A tryptophan is the most distinctive residue of this site on 7,8-dihydroneopterin aldolase from Legionellales: its broad aromatic ring offers a binder a large nonpolar surface. Polar and charged residues surround it, along with exposed backbone that can hydrogen-bond. The binder is a 75-residue minibinder made of helices. Nobody has measured binding here; the structures and the effects of every substitution come from a prediction model.

Target sequence: MDTLHIKALNVSTKIGVYAWEQRINQQLLIDISIETDISACEDDLSKTIDYAALCETVTHFVEANSFQLIETVANEVAQLIQQQFKVAQITVAVSKPHAVKNAGTIQVIVRR
Starting design: GVSPAEAARIFARLIRDERFKRAATNPVMQSYLERAKTDPDEQQQFVNAVLEPDPAQTENEQEIHELVQELLRRQ

Predicted complex (target, then binder):
């Protein structure tokens, strides 16, 4: 079993439960881990996961919407990727850096 | 919304205002304000965000909204 890992995909969106948060853009970092068989790719993009397209798809989705909870972002990103990229097992971690004073980041991890 | 120059002036006065300091105790807001202190675009985003009335505002958010309105009137 091999892994495609996308680390710290930077997206800007409206995120949070407070009214003022829904009117500003804030950074989220998204980590995506996909279990895959790399030996089957035959150096052919059509036989593997197009990670550039995946990153673009996730970025556009998150930036086109607003969210209250990072839990929702994580779940919907995982669902989106599974629907569009035919992946069986995926882990999505969403981080909101400096979401609260004295915490470096707050992170939610979903496994599907 | 207010211009970048107006927002910077409002932001500077707001963070020194004792009523704002009491209302802005939420650690989520405090973390954002710390980042905004040196970033004019974030200052403008914040001032414009709190200037808009919203029925979902908490009591502290409503107080901040009223303070920003007051500071705008004093310009």
């Amino acid at each position: 079993m091999d892994t495609l890992h996308i680390k710290a995909l930077n997206v800007s969106t409206k995120i949070g439960v407070y009214a003022w948060e829904q009117r500003i853009n804030q950074q989220l970092l998204i980590d995506i881990s996909i279990e895959t068989d790399i030996s089957a790719c035959e150096d052919d993009l059509s036989k593997t996961i197009d990670y550039a397209a995946l990153c673009e798809t996730v970025t556009h989705f998150v930036e086109a919407n607003s969210f209250q909870l990072i839990e929702t972002v994580a779940n919907e990103v995982a669902q989106l990727i599974q629907q569009q990229f035919k992946v069986a097992q995926i882990t999505v971690a969403v981080s909101k850096p400096h979401a609260v004073k004295n915490a470096g980041t707050i992170q939610v991890i979903v496994r599907r | 919304g207010v211009s970048p120059a107006e927002a910077a002036r409002i932001f500077a006065r707001l963070i020194r205002d004792e009523r704002f300091k009491r209302a802005a105790t939420n650690p989520v807001m405090q973390s954002y304000l710390e980042r905004a202190k040196t970033d004019p675009d974030e200052q403008q985003q914040f001032v414009n965000a709190v200037l808009e009335p919203d029925p979902a505002q908490t009591e502290n958010e409503q107080e901040i909204h009223e303070l920003v309105q007051e500071l705008l009137r004093r310009q």

The tryptophan is W20 of the target. In the starting model, the binder's M29, Y32 and F46 rest against it, and the side chain of E61 hydrogen-bonds to the backbone of A19 and W20. At one edge, D54 forms a salt bridge with target R23. At the other, S31 hydrogen-bonds to the backbone of H98, while P27 and Q30 meet K101. Each trial starts from the working design, which changes only when the calculation favors the variant.

## Trial 1: V28D

V28D is disfavored by the calculation, so V28 stays. This helix 3 residue lies against target Y18 and W20. Aspartate gives up both contacts and, although it gains a salt bridge with K96, it sits near the like-charged E21. P27 and Q30 also lose their contacts with K101. A likely reason is that a charged group replaces a nonpolar one beside two aromatic rings.

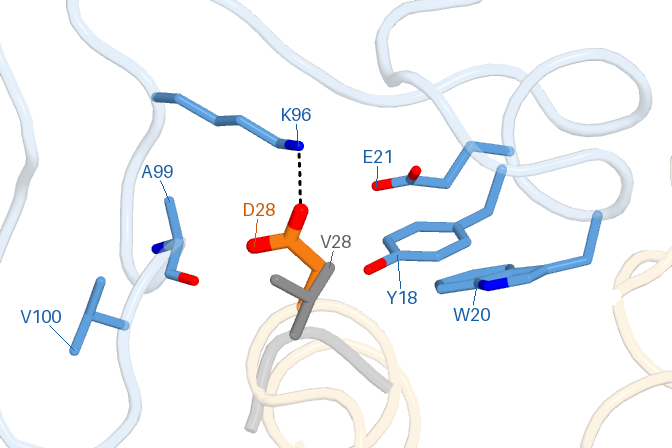
V28D on the binder (old side chain gray, new one orange), with target residues Y18, W20, E21, K96, A99 and V100 in blue. The close-ups each come from a single predicted structure, whose polar contacts are dashed; a bond that most other predictions lack is treated as absent in the text.

## Trial 2: P27K/E61A

With P27K/E61A, the modelled interface deteriorates sharply, and the working design is kept. P27, in helix 3, pairs backbone to backbone with target K101; E61, in helix 5, hydrogen-bonds to the backbone of A19 and W20 and touches the W20 ring. The variant has no dependable predicted placement, so its new contacts can't be read. Alanine cannot make E61's side-chain hydrogen bonds, which may contribute, but the two substitutions aren't separated.

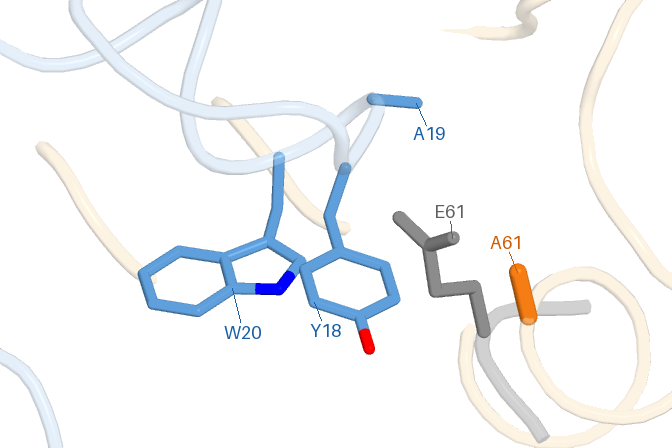
E61A laid onto the earlier design's pose, near target residues Y18, A19 and W20.

## Trial 3: A49Y/E52Y

A49Y/E52Y is predicted to weaken binding by a large margin; neither tyrosine is carried forward. A49, in helix 4, is a small residue set against target W20 and R23, and E52, in the loop that follows, lies along R23. The model can't place the variant reliably. Tyrosine's much greater bulk at 49 is a possible cause, though E52Y could equally be responsible.

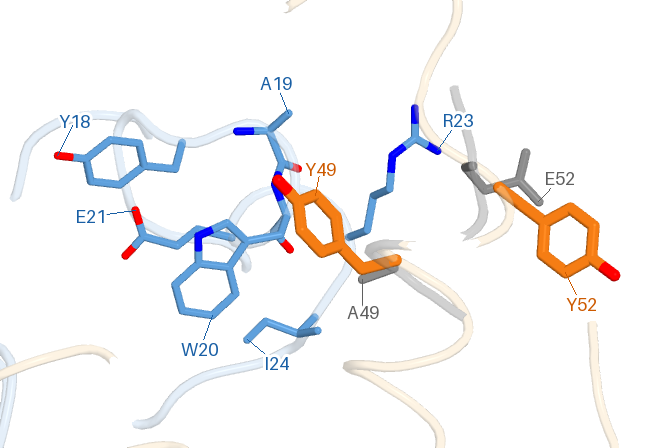
A49Y and E52Y laid onto the earlier design's pose, near target residues Y18, A19, W20, E21, R23 and I24.

## Trial 4: Q30R

The calculation strongly disfavors Q30R, and Q30 remains. This helix 3 glutamine rests on target K101. No trustworthy pose emerges for the arginine, so its contacts are unknown. The likeliest explanation is charge: arginine brings a second positive group toward a lysine, where glutamine is neutral.

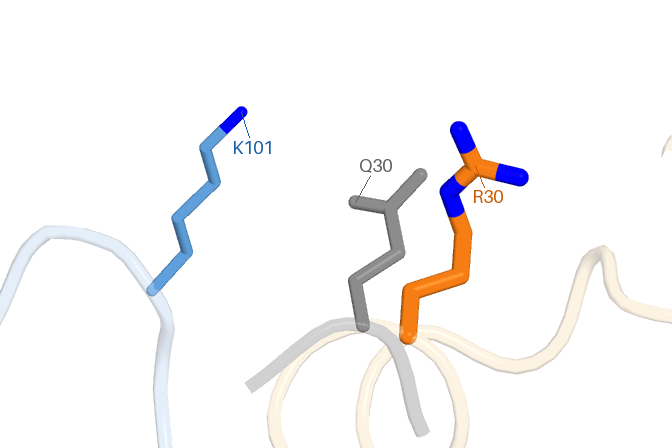
Q30R on the binder, with target residue K101.

## Trial 5: V28I/D54N

V28I/D54N comes out worse than the working design, which carries on unchanged. Isoleucine keeps V28's contacts with target Y18 and W20. At loop position 54, aspartate's salt bridge with R23 disappears, and asparagine makes only marginal contact there. R35 gains a hydrogen bond to the backbone of H98, but E61 loses one to the backbone of A19. Losing the negative charge opposite R23 may explain the drop, although V28I isn't tested alone.

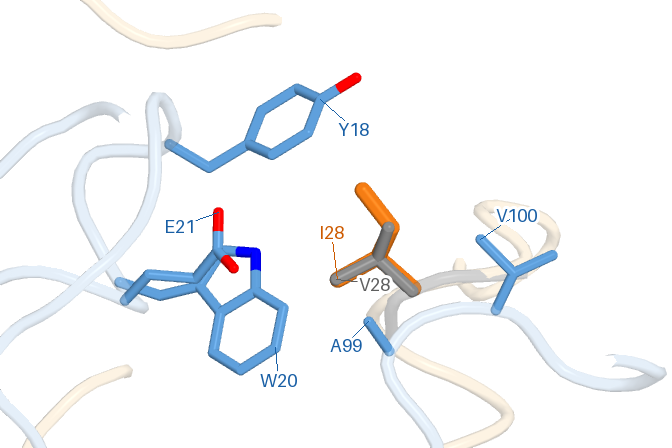
V28I on the binder, with target residues Y18, W20, E21, A99 and V100.

## Trial 6: Y32N

Y32N causes a large predicted loss, and the tyrosine is retained. Y32, in helix 3, spreads its ring against target W20 and I24. The asparagine variant yields no pose firm enough to interpret. Asparagine is smaller, polar and not aromatic, so it probably covers this nonpolar patch poorly.

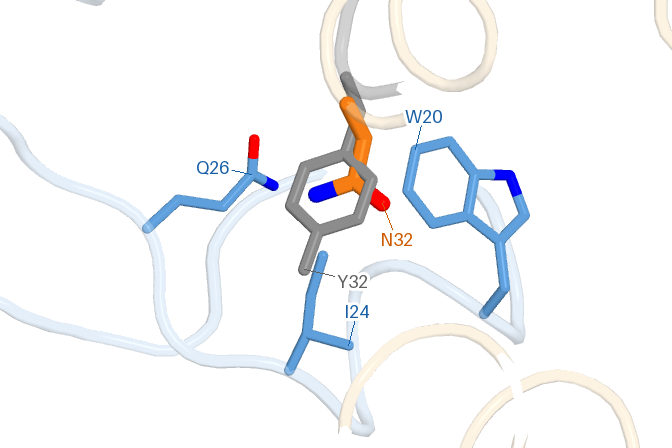
Y32N laid onto the earlier design's pose, near target residues W20, I24 and Q26.

## Trial 7: S31I

S31I is predicted to weaken binding, so S31 stays in place. The serine, in helix 3, hydrogen-bonds to the backbone of target H98 and touches V100. Where isoleucine would settle is unclear from the model. Its side chain cannot hydrogen-bond, which plausibly leaves the H98 backbone without its partner.

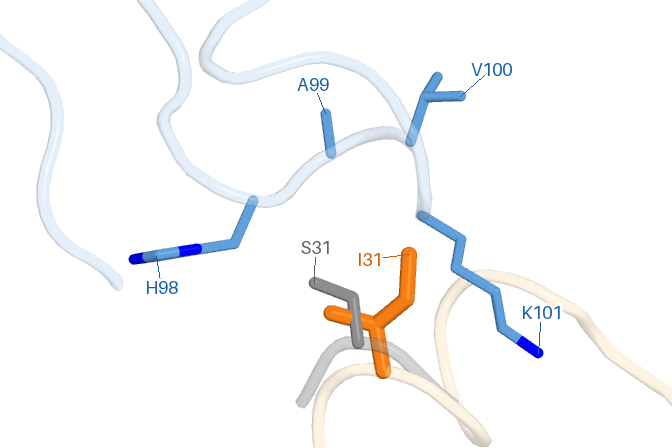
S31I on the binder, with target residues H98, A99, V100 and K101.

## Trial 8: R35P/A49G

R35P/A49G makes the modelled interface much worse, and the working design is unchanged. R35, in helix 3, makes only slight contact with target H98, while A49, in helix 4, sits against W20 and R23. The model offers no reliable view of the variant. Proline and glycine both tend to destabilize helices, a plausible cause, but the trial can't say which matters more.

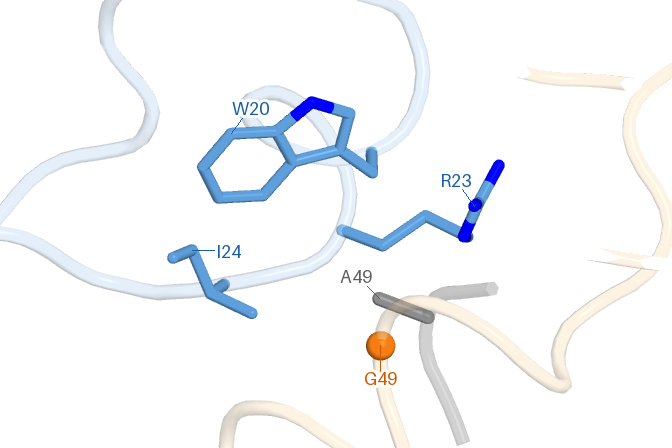
A49G on the binder, with target residues W20, R23 and I24.

## Trial 9: Q57F/T58R

Q57F/T58R is favored by the calculation and becomes the working design. Both positions lie in the loop before helix 5. Q57 barely reaches target A19, whereas F57 rests firmly against it; R58 keeps T58's contact with Y18. R35 now hydrogen-bonds to the backbone of H98, while V28 loses contact with W20. The larger nonpolar side chain at 57 may help, but the two substitutions share the credit.

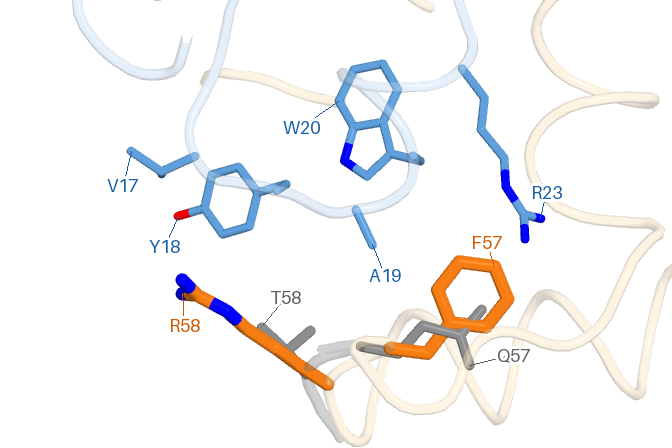
Q57F and T58R on the binder, with target residues V17, Y18, A19, W20 and R23.

## Trial 10: V28A/R58K

V28A/R58K is strongly disfavored, and V28 and R58 both remain. In the working design, each touches target Y18, V28 from helix 3 and R58 from the loop. The variant's contacts can't be read with any confidence. Alanine offers less nonpolar surface than valine, which may matter here; the effect of R58K remains unresolved.

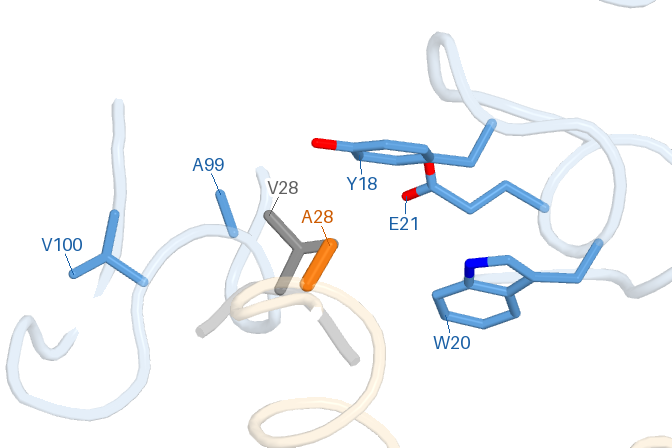
V28A on the binder, with target residues Y18, W20, E21, A99 and V100.

## Trial 11: V50F

V50F is predicted to strengthen binding, and F50 joins the working design. V50, in helix 4, only grazes target W20; phenylalanine lies squarely against it, while neighboring A49 loses its own contact with that ring. With a single substitution, the gain belongs to F50, probably because a large aromatic side chain covers more of the tryptophan.

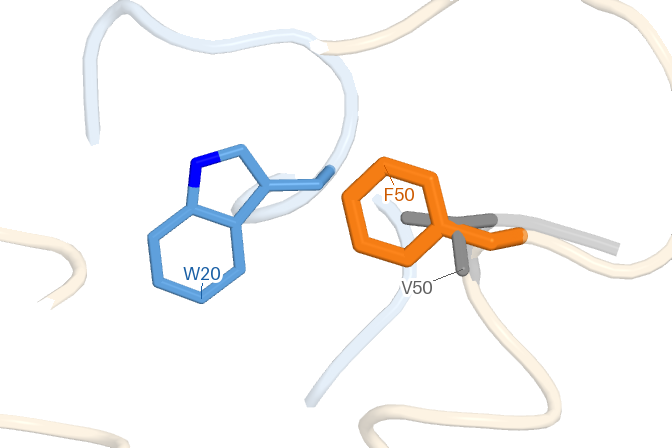
V50F on the binder, with target residue W20.

## Trial 12: E59R/E63H

E59R/E63H leaves the prediction about level, and the working design stays as it is. Both helix 5 positions lack lasting contact with the target before and after the change. A49 regains contact with W20, without an overall predicted gain. The absence of direct contact probably explains why even a change of charge matters little.

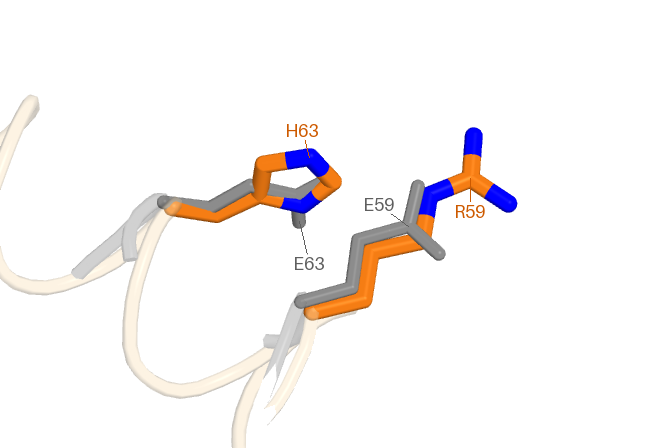
E59R and E63H on the binder, with no target residue close enough to be drawn.

## Trial 13: E6L/Q62R

For E6L/Q62R, the calculation finds essentially no difference, and neither substitution is adopted. E6 is in helix 1 and Q62 in helix 5; neither they nor their replacements hold steady contact with the target. That distance likely accounts for the flat result.

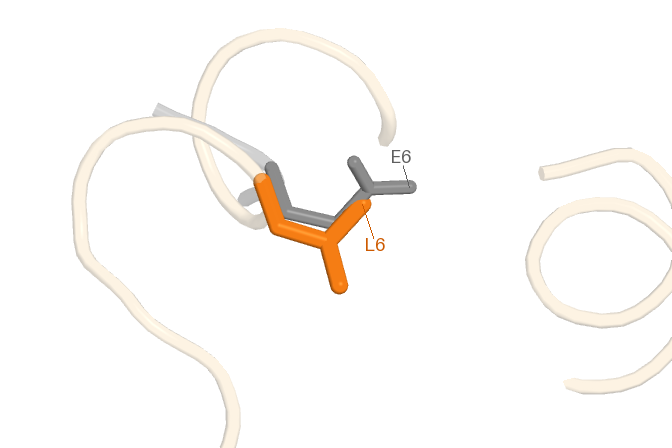
E6L on the binder, with no target residue close enough to be drawn.

## Trial 14: F50V/E52D

F50V/E52D sharply weakens the predicted interface, so F50 and E52 are kept. V50 again only skims target W20. D52 gains a salt bridge with R23 but loses the backbone hydrogen bond that E52 made to it, and R35 loses its hydrogen bond to the H98 backbone. Reduced cover over the tryptophan fits the result of V50F alone, though E52D may add to the loss.

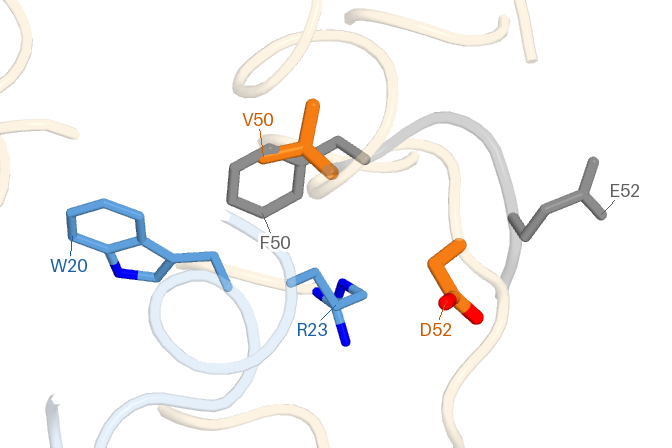
F50V and E52D on the binder, with target residues W20 and R23.

## Trial 15: S31K

S31K brings a large predicted loss, and serine stays. Lysine touches the target's H98 but loses serine's hydrogen bond to the H98 backbone and its contact with V100. P27's backbone pairing with K101 goes too, as does R35's hydrogen bond to the H98 backbone. A long, charged side chain seems a poor substitute for a small, neutral one here.

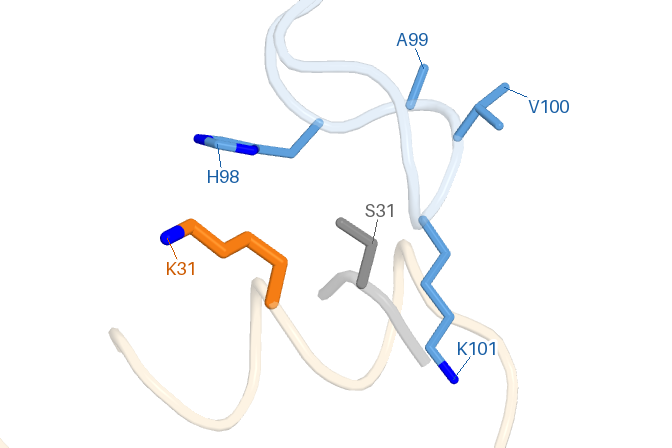
S31K on the binder, with target residues H98, A99, V100 and K101.

## Trial 16: S31D/R35M

S31D/R35M is heavily disfavored by the calculation; the working design keeps S31 and R35. D31 does hydrogen-bond to target H98, but not to its backbone, and it leaves V100. M35 holds no steady contact, whereas R35 hydrogen-bonds to the H98 backbone. Methionine cannot replace that bond, a likely part of the loss, but the shares of the two substitutions are unknown.

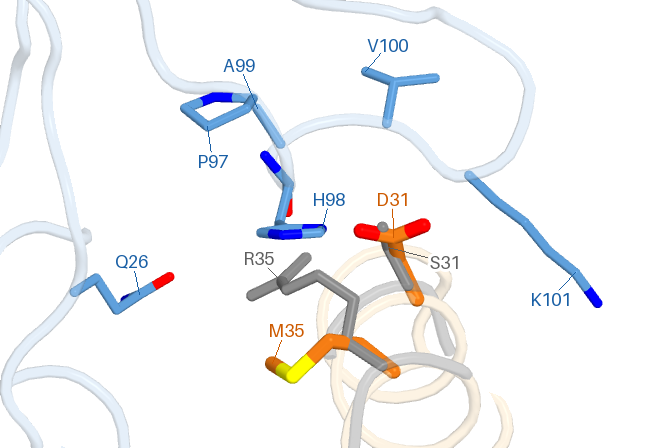
S31D and R35M on the binder, with target residues Q26, P97, H98, A99, V100 and K101.

## Trial 17: E52R/R58L

E52R/R58L gives no clear predicted change, and E52 and R58 stay. R52 keeps the backbone hydrogen bond to target R23, and L58 still covers Y18. F57 gains contact with W20, while E61 loses its hydrogen bonds to the backbone of A19 and W20. Leucine's nonpolar side chain can probably serve against Y18 much as arginine does.

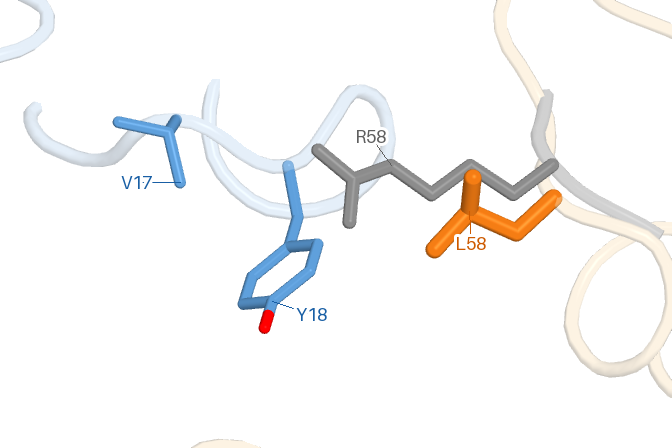
R58L on the binder, with target residues V17 and Y18.

## Trial 18: A49Q/A56L

A49Q/A56L makes the modelled interface far worse, and both alanines remain. A49, in helix 4, touches target R23 and hydrogen-bonds to it through its backbone; A56, in the loop, scarcely meets A19. The variant's placement is too uncertain to show what replaces these contacts. Added bulk at either position could be to blame.

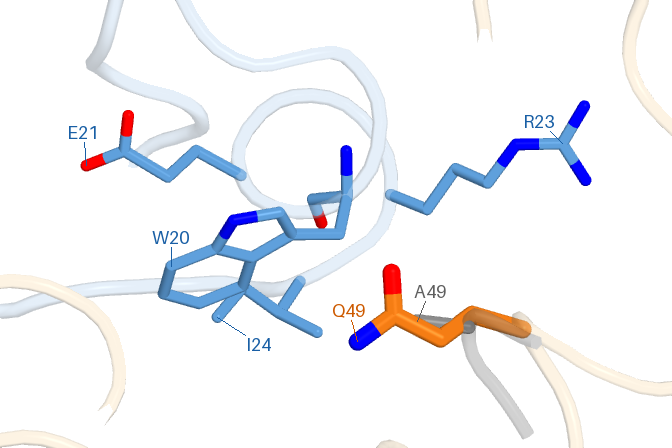
A49Q on the binder, with target residues W20, E21, R23 and I24.

## The final design

The overall best is the design from trial 11: the start plus Q57F/T58R and V50F. Its interface is predicted to be far stronger than the starting one.

Final design: GVSPAEAARIFARLIRDERFKRAATNPVMQSYLERAKTDPDEQQQFVNAFLEPDPAFRENEQEIHELVQELLRRQ

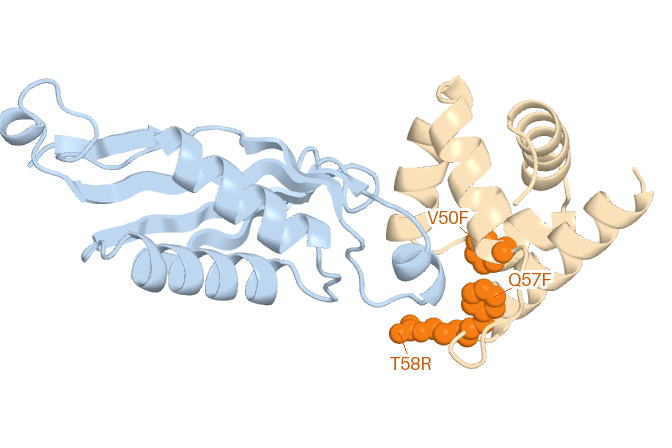
The whole final complex, with the target pale blue, the binder pale orange and the side chains that differ from the start as orange spheres.

## What this target wants from a binder

The predictions favor broad, nonpolar cover over target W20. Y32 and F50 have the clearest support, each from a substitution made alone; M29 and F46 also touch the ring but are untested. Position 28, beside Y18, favors a nonpolar side chain: aspartate alone does worse, while the isoleucine and alanine results are clouded by partner substitutions.

Near H98, position 31 favors a small, neutral side chain that can hydrogen-bond to backbone, as serine does. Isoleucine and lysine each fail there in the calculation. R35 appears to help, though it is never changed alone. Facing K101, position 30 should avoid added positive charge.

Toward R23, an acid at 54 looks useful, and alanine at 49 is best left alone: glycine, glutamine and tyrosine all accompany large predicted losses, always with a second substitution. P27 and E61 also deserve caution, since their only test is a joint one. F57 adds nonpolar contact with A19, while 58 seems to accept arginine or leucine against Y18. Positions 6, 59, 62 and 63, which don't touch the target, look like the safest places to vary for other purposes.